Nanobody mutations against Giardia ribosomal protein S12

Target, Giardia ribosomal protein S12: MADTTRENFLKETFKRIHNMDGLVTGHRQVFKYLERKRAKICFLASDCEEKQYADIVECLCKEYKVHLCKKFTRRTLGELTGQVRCLADSDKIIKVVPASACVIHNFVGMSSGDVDSFLTKLDEQ

Starting nanobody, numbered sequentially along the chain: EVQLVESGGGVVQPGRSLRLSCAASGFTLSRITIHWVRQAPGKGLEWIGNIGRSGTAYYNPSLKSLVTISRDDSTNTLYLQMNSLRAEDTAIYYCARYLYDPRTNDLFLYWGKGTLVTVSS

The predicted pose of the binder on its target:
Amino acid sequence: MADTTRENFLKETFKRIHNMDGLVTGHRQVFKYLERKRAKICFLASDCEEKQYADIVECLCKEYKVHLCKKFTRRTLGELTGQVRCLADSDKIIKVVPASACVIHNFVGMSSGDVDSFLTKLDEQ
Amino acid sequence: EVQLVESGGGVVQPGRSLRLSCAASGFTLSRITIHWVRQAPGKGLEWIGNIGRSGTAYYNPSLKSLVTISRDDSTNTLYLQMNSLRAEDTAIYYCARYLYDPRTNDLFLYWGKGTLVTVSS
């Protein structure tokens, strides 16, 4: 029950950030934003199969002091970033495109309290 | 104004225990995740653990049996209990939180001045 509430909060927050163009997905975009020091939070899938890429992402996050979250699987990141296909007349998900990584680079429209709540939920287990 | 002040460090003998304190002001510790980190001479930052809104603490697996994080909400103070101290535990110890400034879109790790722990025989 608590995990479902946490998941819904995270999904809504990711959606809010995505709607403000504060989120990028995909290996190339994630690397670009990290390399150019534009990332605020980076997400790397716990089951990312590309070890060299994962190692580079971790190194860049450490060097540039970017918050790195490795708690989510590729499927969960796909869901959070909205890479889903739904039934035509509902919010029921019928397919998820997995995501190996994503970056939040802008929290426009969020207060410091909103970001505090988001970070706190991310760190919960 | 957000402020974090670490204390309780000093010179201790190997095998002893030590409790560090982190006094917070300008915000309520129980509403956000607070981290303990340390930096040994010539090394990078090492994450020790954190404690979040629920009061549940999470630890670096390599340190889990040696440390305990707790929080006193009535005094807005964070604690790090360290047991069986060893020479490699010599470091500056910091409490830290992330801060977001919506005016600049900056998210940064804020930490205090730290407290030095020296473990020597």

All structures and binding outcomes here were estimated computationally, and none has been measured.

Variant 1. According to the structural model, R31S+Y98M+Y100R decreased binding relative to the starting design. In the binder's CDR3, Y98 had rested against target H67 and L119, and Y100 against target F107 and V115, while R31 in CDR1 only grazed target T120. The variant could not be placed reliably. Losing both aromatic rings and bringing a charge to a hydrophobic patch were plausible costs, but the three effects could not be separated.

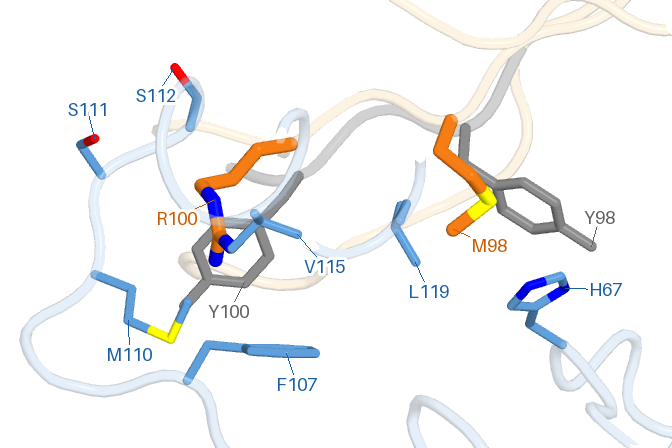
Y98M+Y100R laid onto the earlier design's pose near target H67, F107, V115 and L119, with old side chains gray, new ones orange and target residues blue. Only one of the repeated predictions is pictured each time, with dashes for its possible hydrogen bonds; the description keeps to bonds found in a majority of the models.

Variant 2. Predicted affinity after N105S stood below that of the starting design. Binder N105, in CDR3, had hydrogen bonded to the backbone of target H105 and F107, touched N106 and used its own backbone to bond to K40. No dependable binding geometry emerged for the variant. Serine is also polar, but it was probably too short to reproduce that network.

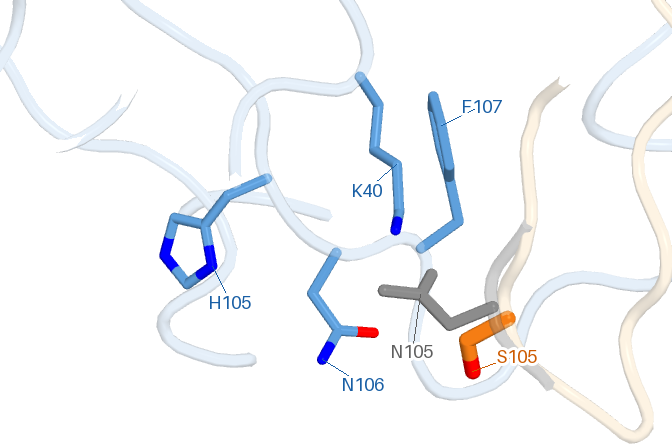
N105S beside target K40, H105, N106 and F107.

Variant 3. Benchmarked against the starting design, R31W+I32Y+Y100L ranked lower for predicted binding. It put bulky rings into CDR1, where I32 had leaned on target D116, and removed the CDR3 ring that met target F107 and V115. The new placement was uncertain, so crowding in one loop and a poorer fit in the other both remained possible causes.

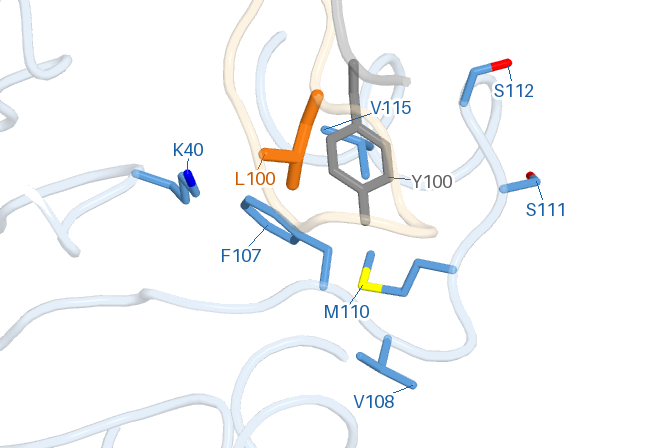
Y100L laid onto the earlier design's pose, with target F107, M110 and V115 among the residues drawn.

Variant 4. In the model, I32L left binding essentially unaffected, and the starting design was kept. Leucine lay against target D116 just as isoleucine had. The two have the same size and differ in where they branch, which suggested that this CDR1 contact could tolerate a small change of shape.

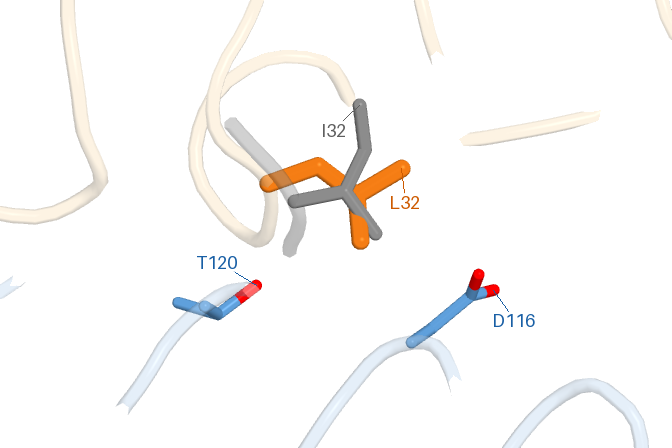
I32L next to target D116 and T120.

Variant 5. Computed affinity after R53P stood above that of the starting design, making this the best design so far. The CDR2 arginine had only brushed target T120 and E124, whereas proline settled against T120 on the target helix. A long, flexible side chain that formed no steady salt bridge probably contributed little. Proline offered a compact surface for the threonine and may also have stiffened the loop. R53P was carried forward.

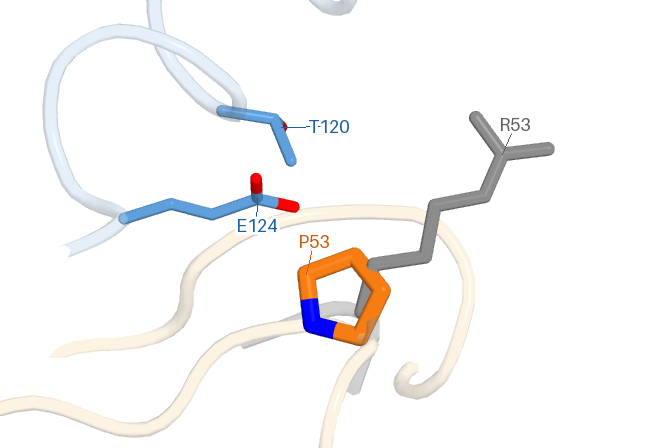
R53P with target T120 and E124.

Variant 6. Compared with the best design so far, T33K+R97N+N105W ranked far lower for predicted binding. Binder T33 had touched target D123, R97 had formed a salt bridge with target D116, and N105 had bonded to the target loop at H105 and F107. The model found no reliable arrangement. Asparagine cannot supply arginine's charge, nor tryptophan mimic a small amide, so several contacts may have failed together.

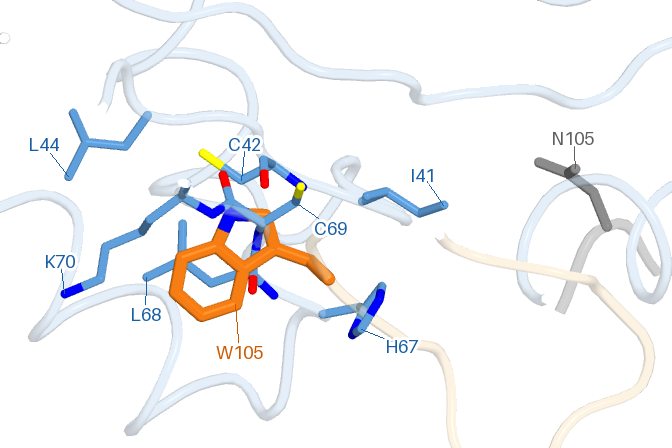
N105W laid onto the earlier design's pose, with target I41, L44, H67 and K70 among the residues drawn.

Variant 7. According to the model, T56S made no real difference to binding, and it was not kept. Neither threonine nor serine at this CDR2 position held a steady contact with the target, so removing a methyl group presumably changed little at the interface.

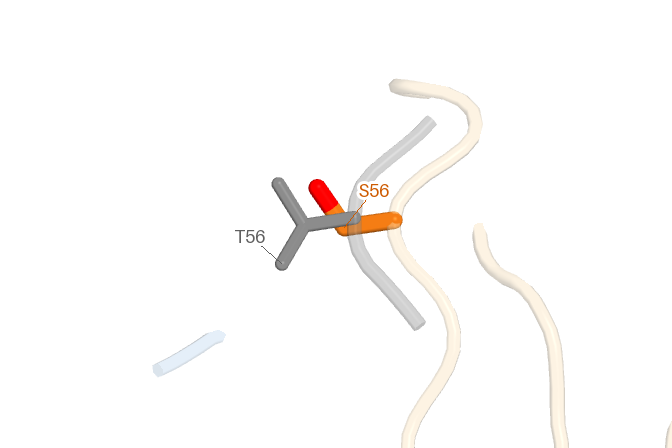
T56S, with no target residue close enough to be drawn.

Variant 8. Expected affinity after T33I+Y98R+Y100H fell far below that of the best design so far. In that design, binder Y98 hydrogen bonded to target H67 while lying against H67 and L119, Y100 met target F107 and V115, and T33 met target D123. The variant's position was unresolved. It may have mismatched polarity in both directions, offering a greasy side chain to an aspartate and more polar ones to largely hydrophobic surfaces.

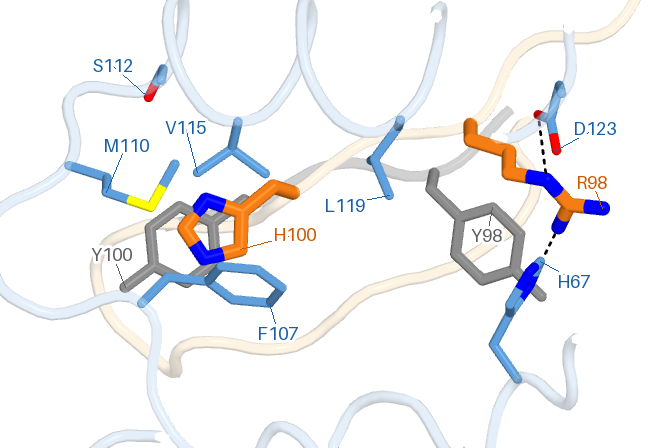
Y98R+Y100H near target H67, F107, V115 and L119.

Variant 9. Set against the best design so far, N105D ranked lower for predicted binding. Aspartate kept the hydrogen bonds to target K40 and F107 and the contact with N106, and added a salt bridge to K40. Binder Y100 also gained a bond to the target F107 backbone and a contact with S111. However, the bond to the target H105 backbone disappeared, as did the one between binder Y98 and target H67. Aspartate's charged side chain cannot donate a hydrogen bond as asparagine's can, and the new charge pair apparently did not compensate.

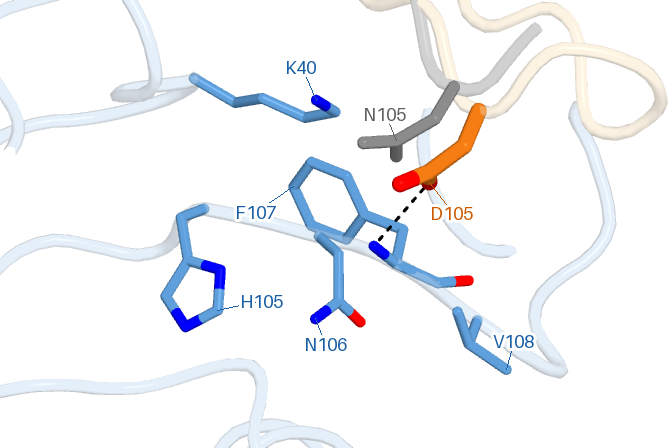
N105D among target K40, H105, N106 and F107.

Variant 10. The model indicated that I32V+S54F+N105Q sharply decreased binding. Valine trimmed the binder's side chain beside target D116, phenylalanine added bulk at a CDR2 position with no lasting contact, and glutamine moved the amide at position 105 out by one carbon. That extra length could have misaligned the bonds to the target backbone, but without a trustworthy complex or N105Q alone, the cause stayed open.

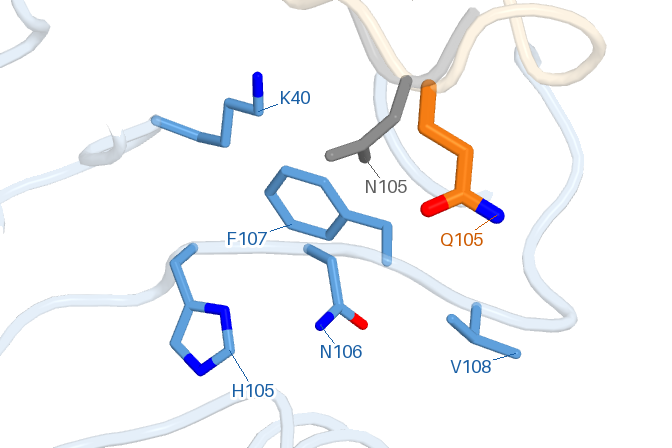
N105Q alongside target K40, H105, N106 and F107.

Variant 11. Predicted affinity after Y58R stood about level with that of the best design so far, and tyrosine was retained. This CDR2 tyrosine had lain against the target's terminal Q125 and hydrogen bonded to its backbone. Arginine gave up both interactions and sat near the like charge of target K71. Those changes looked unfavorable, so the contacts did not explain the tie.

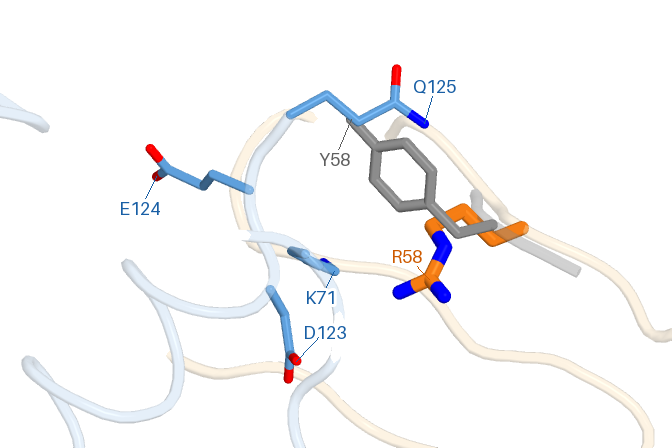
Y58R with target K71, D123, E124 and Q125.

Variant 12. Benchmarked against the best design so far, N105L ranked far lower for modelled binding. Leucine is close to asparagine in size, but its side chain cannot hydrogen bond to the backbone of target H105 and F107. The variant found no convincing placement. As a single mutation, it was good evidence that the site needed polar groups as well as a suitable shape.

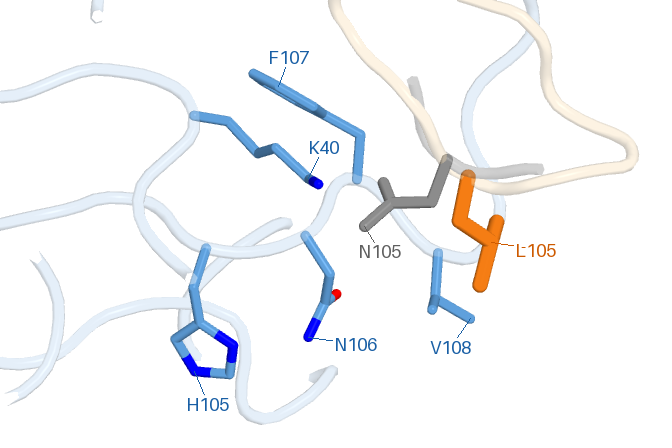
N105L near target K40, H105, N106 and F107.

Variant 13. According to the structural model, Y100I greatly decreased binding. The binder's tyrosine had covered target F107 and V115, and with isoleucine the complex could not be modelled with confidence. Hydrophobicity alone seemed insufficient here. A short, branched side chain probably lacked the reach and flat face that the ring presented to this patch.

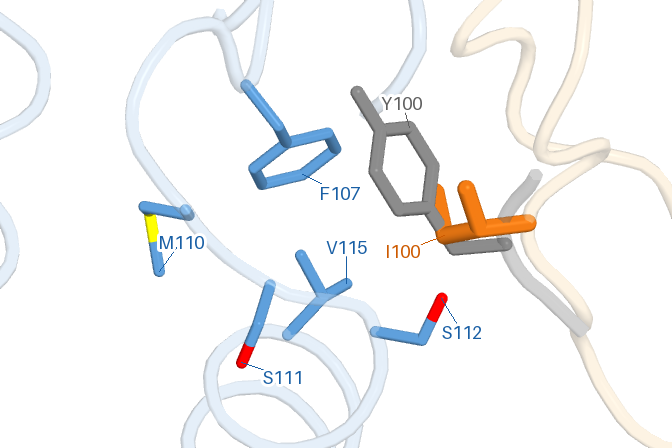
Y100I beside target F107, M110, S112 and V115.

Variant 14. Computed affinity after Y98Q+Y100L+N105Q lay far below that of the best design so far. This variant removed both CDR3 rings, which had met target H67, L119, F107 and V115, and lengthened the amide facing the target loop. Its own contacts could not be read reliably. The loss fitted the earlier sensitivity of CDR3, without showing how much each mutation contributed.

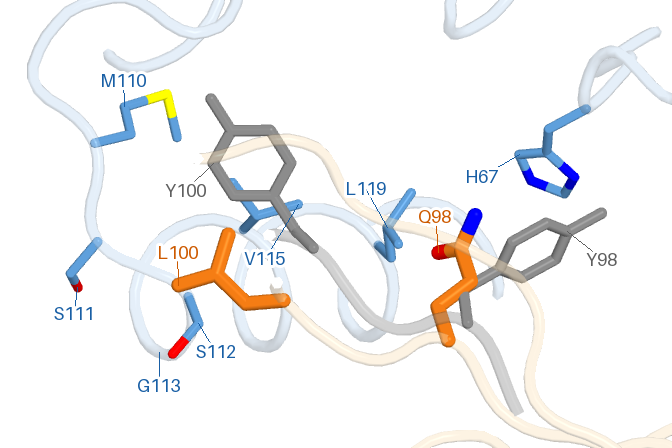
Y98Q+Y100L laid onto the earlier design's pose near target H67, M110, V115 and L119.

Variant 15. Against the best design so far, P53V ranked lower for predicted binding, so proline stayed. Valine touched target T120 as proline had, leaving no lost contact to account for the drop. One possible reading was that proline helped through its ring shape or its restraint of the CDR2 backbone, neither of which valine could match.

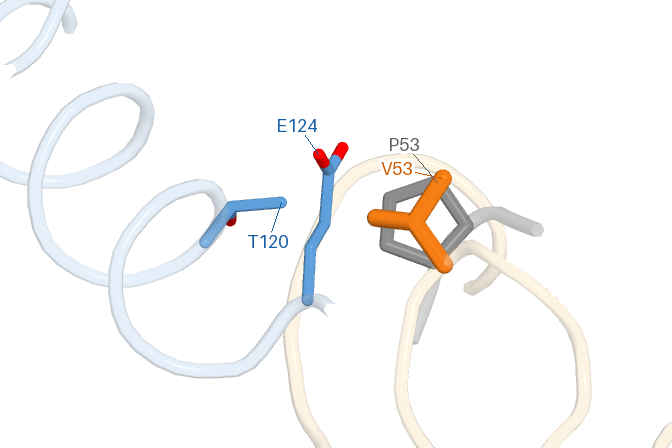
P53V next to target T120 and E124.

Variant 16. In the model, G52L greatly increased binding, and it joined R53P in the best design so far. Glycine had made no steady contact, whereas leucine reached from CDR2 to target T120, D123 and E124. Binder T33 traded its contact with target D123 for a hydrogen bond to T120, and binder Y58 gained a contact with target E124. Leucine probably filled empty space at the end of the helix, where even polar and acidic residues have carbon atoms for a nonpolar side chain to rest on.

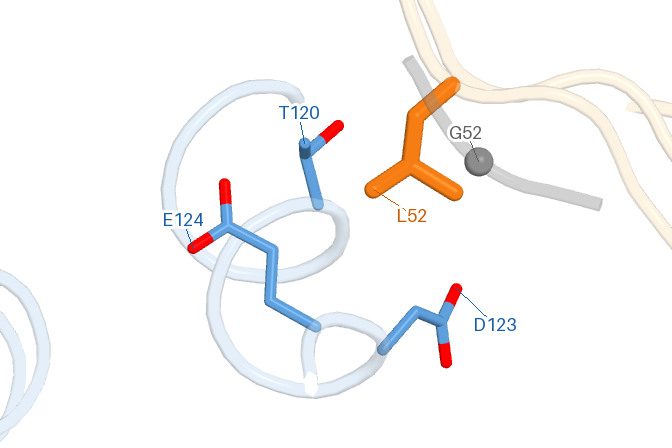
G52L with target T120, D123 and E124.

Variant 17. Expected affinity after Y58N+L99M+L109M stood below that of the best design so far. Binder Y58 had touched target E124 and Q125 and bonded to the Q125 backbone, while asparagine held no steady contact in this variant. Neither CDR3 position engaged the target before or after. Elsewhere, binder L52 lost contact with target T120 and E124, binder T33 moved its hydrogen bond from T120 to D123, and the backbone of binder R31 gained one to T120. The methionines may have shifted the loops indirectly, although no mutation was isolated.

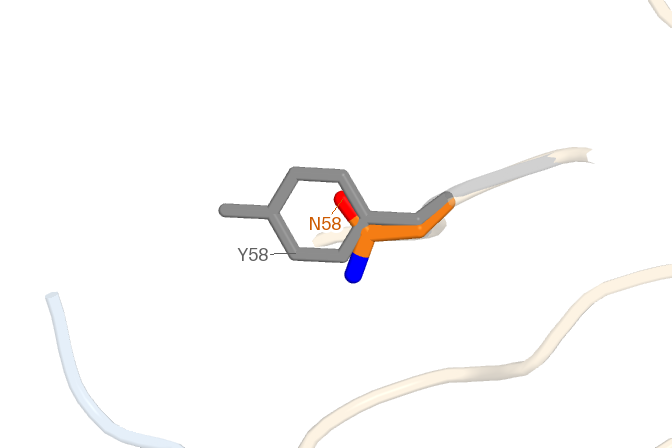
Y58N with the old binder laid onto the new pose and no target residue close enough to be drawn.

Variant 18. Compared with the best design so far, L29F+R31S+Y58N ranked higher for predicted binding, and all three mutations were kept. This time binder N58 hydrogen bonded to target Q125 and the backbone of D123, replacing tyrosine's contacts with the target's tail. CDR1 positions 29 and 31 had no steady target contact before or after, though they could have influenced loop shape. Since Y58N appeared in both a loss and a gain, its value probably depended on the accompanying mutations, and it could not be credited alone.

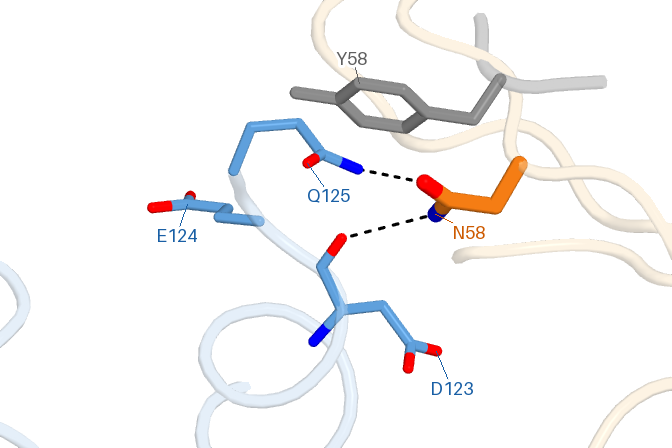
Y58N beside target D123, E124 and Q125.

The best design overall was variant 18, carrying L29F+R31S+G52L+R53P+Y58N. It ranked far above the starting nanobody for predicted binding, and its interface was modelled with confidence.

Final sequence: EVQLVESGGGVVQPGRSLRLSCAASGFTFSSITIHWVRQAPGKGLEWIGNILPSGTANYNPSLKSLVTISRDDSTNTLYLQMNSLRAEDTAIYYCARYLYDPRTNDLFLYWGKGTLVTVSS

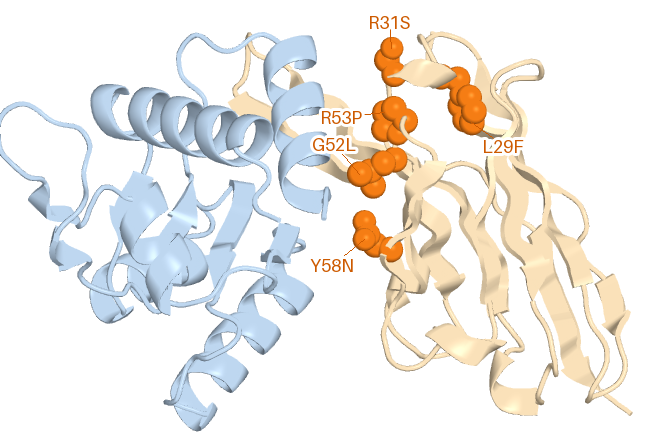
The whole final complex, with the target pale blue, the binder pale orange and the side chains that differ from the start shown as orange spheres.

For this target, the predictions favored preserving the binder's CDR3 contacts: a positive R97 paired with target D116, an aromatic Y98 against target H67 and L119, another ring at Y100 over target F107 and V115, and a short amide at N105 bonded to the target's loop backbone. Single mutations supported Y100 and N105 most directly. R97 and Y98 were changed only in combinations, and binder L107, which lay against target K40 and I41, was never varied.

The predicted gains centered on CDR2, facing the target's last helix and tail. There the models favored a nonpolar L52 against target T120, D123 and E124, and a compact, rigid P53 against T120. Small polar binder residues supplied the surrounding hydrogen bonds: T33 to target T120, N50 to D123, and N58 to D123 and Q125, with N58 favored only alongside L29F+R31S. Binder position 32 accepted either isoleucine or leucine beside target D116.

The predictions argued against replacing the CDR3 tyrosines, making binder N105 shorter, charged or hydrophobic, and assuming that a new salt bridge would repay lost hydrogen bonds. They favored leaving that loop intact and improving the fit of CDR2 beside it.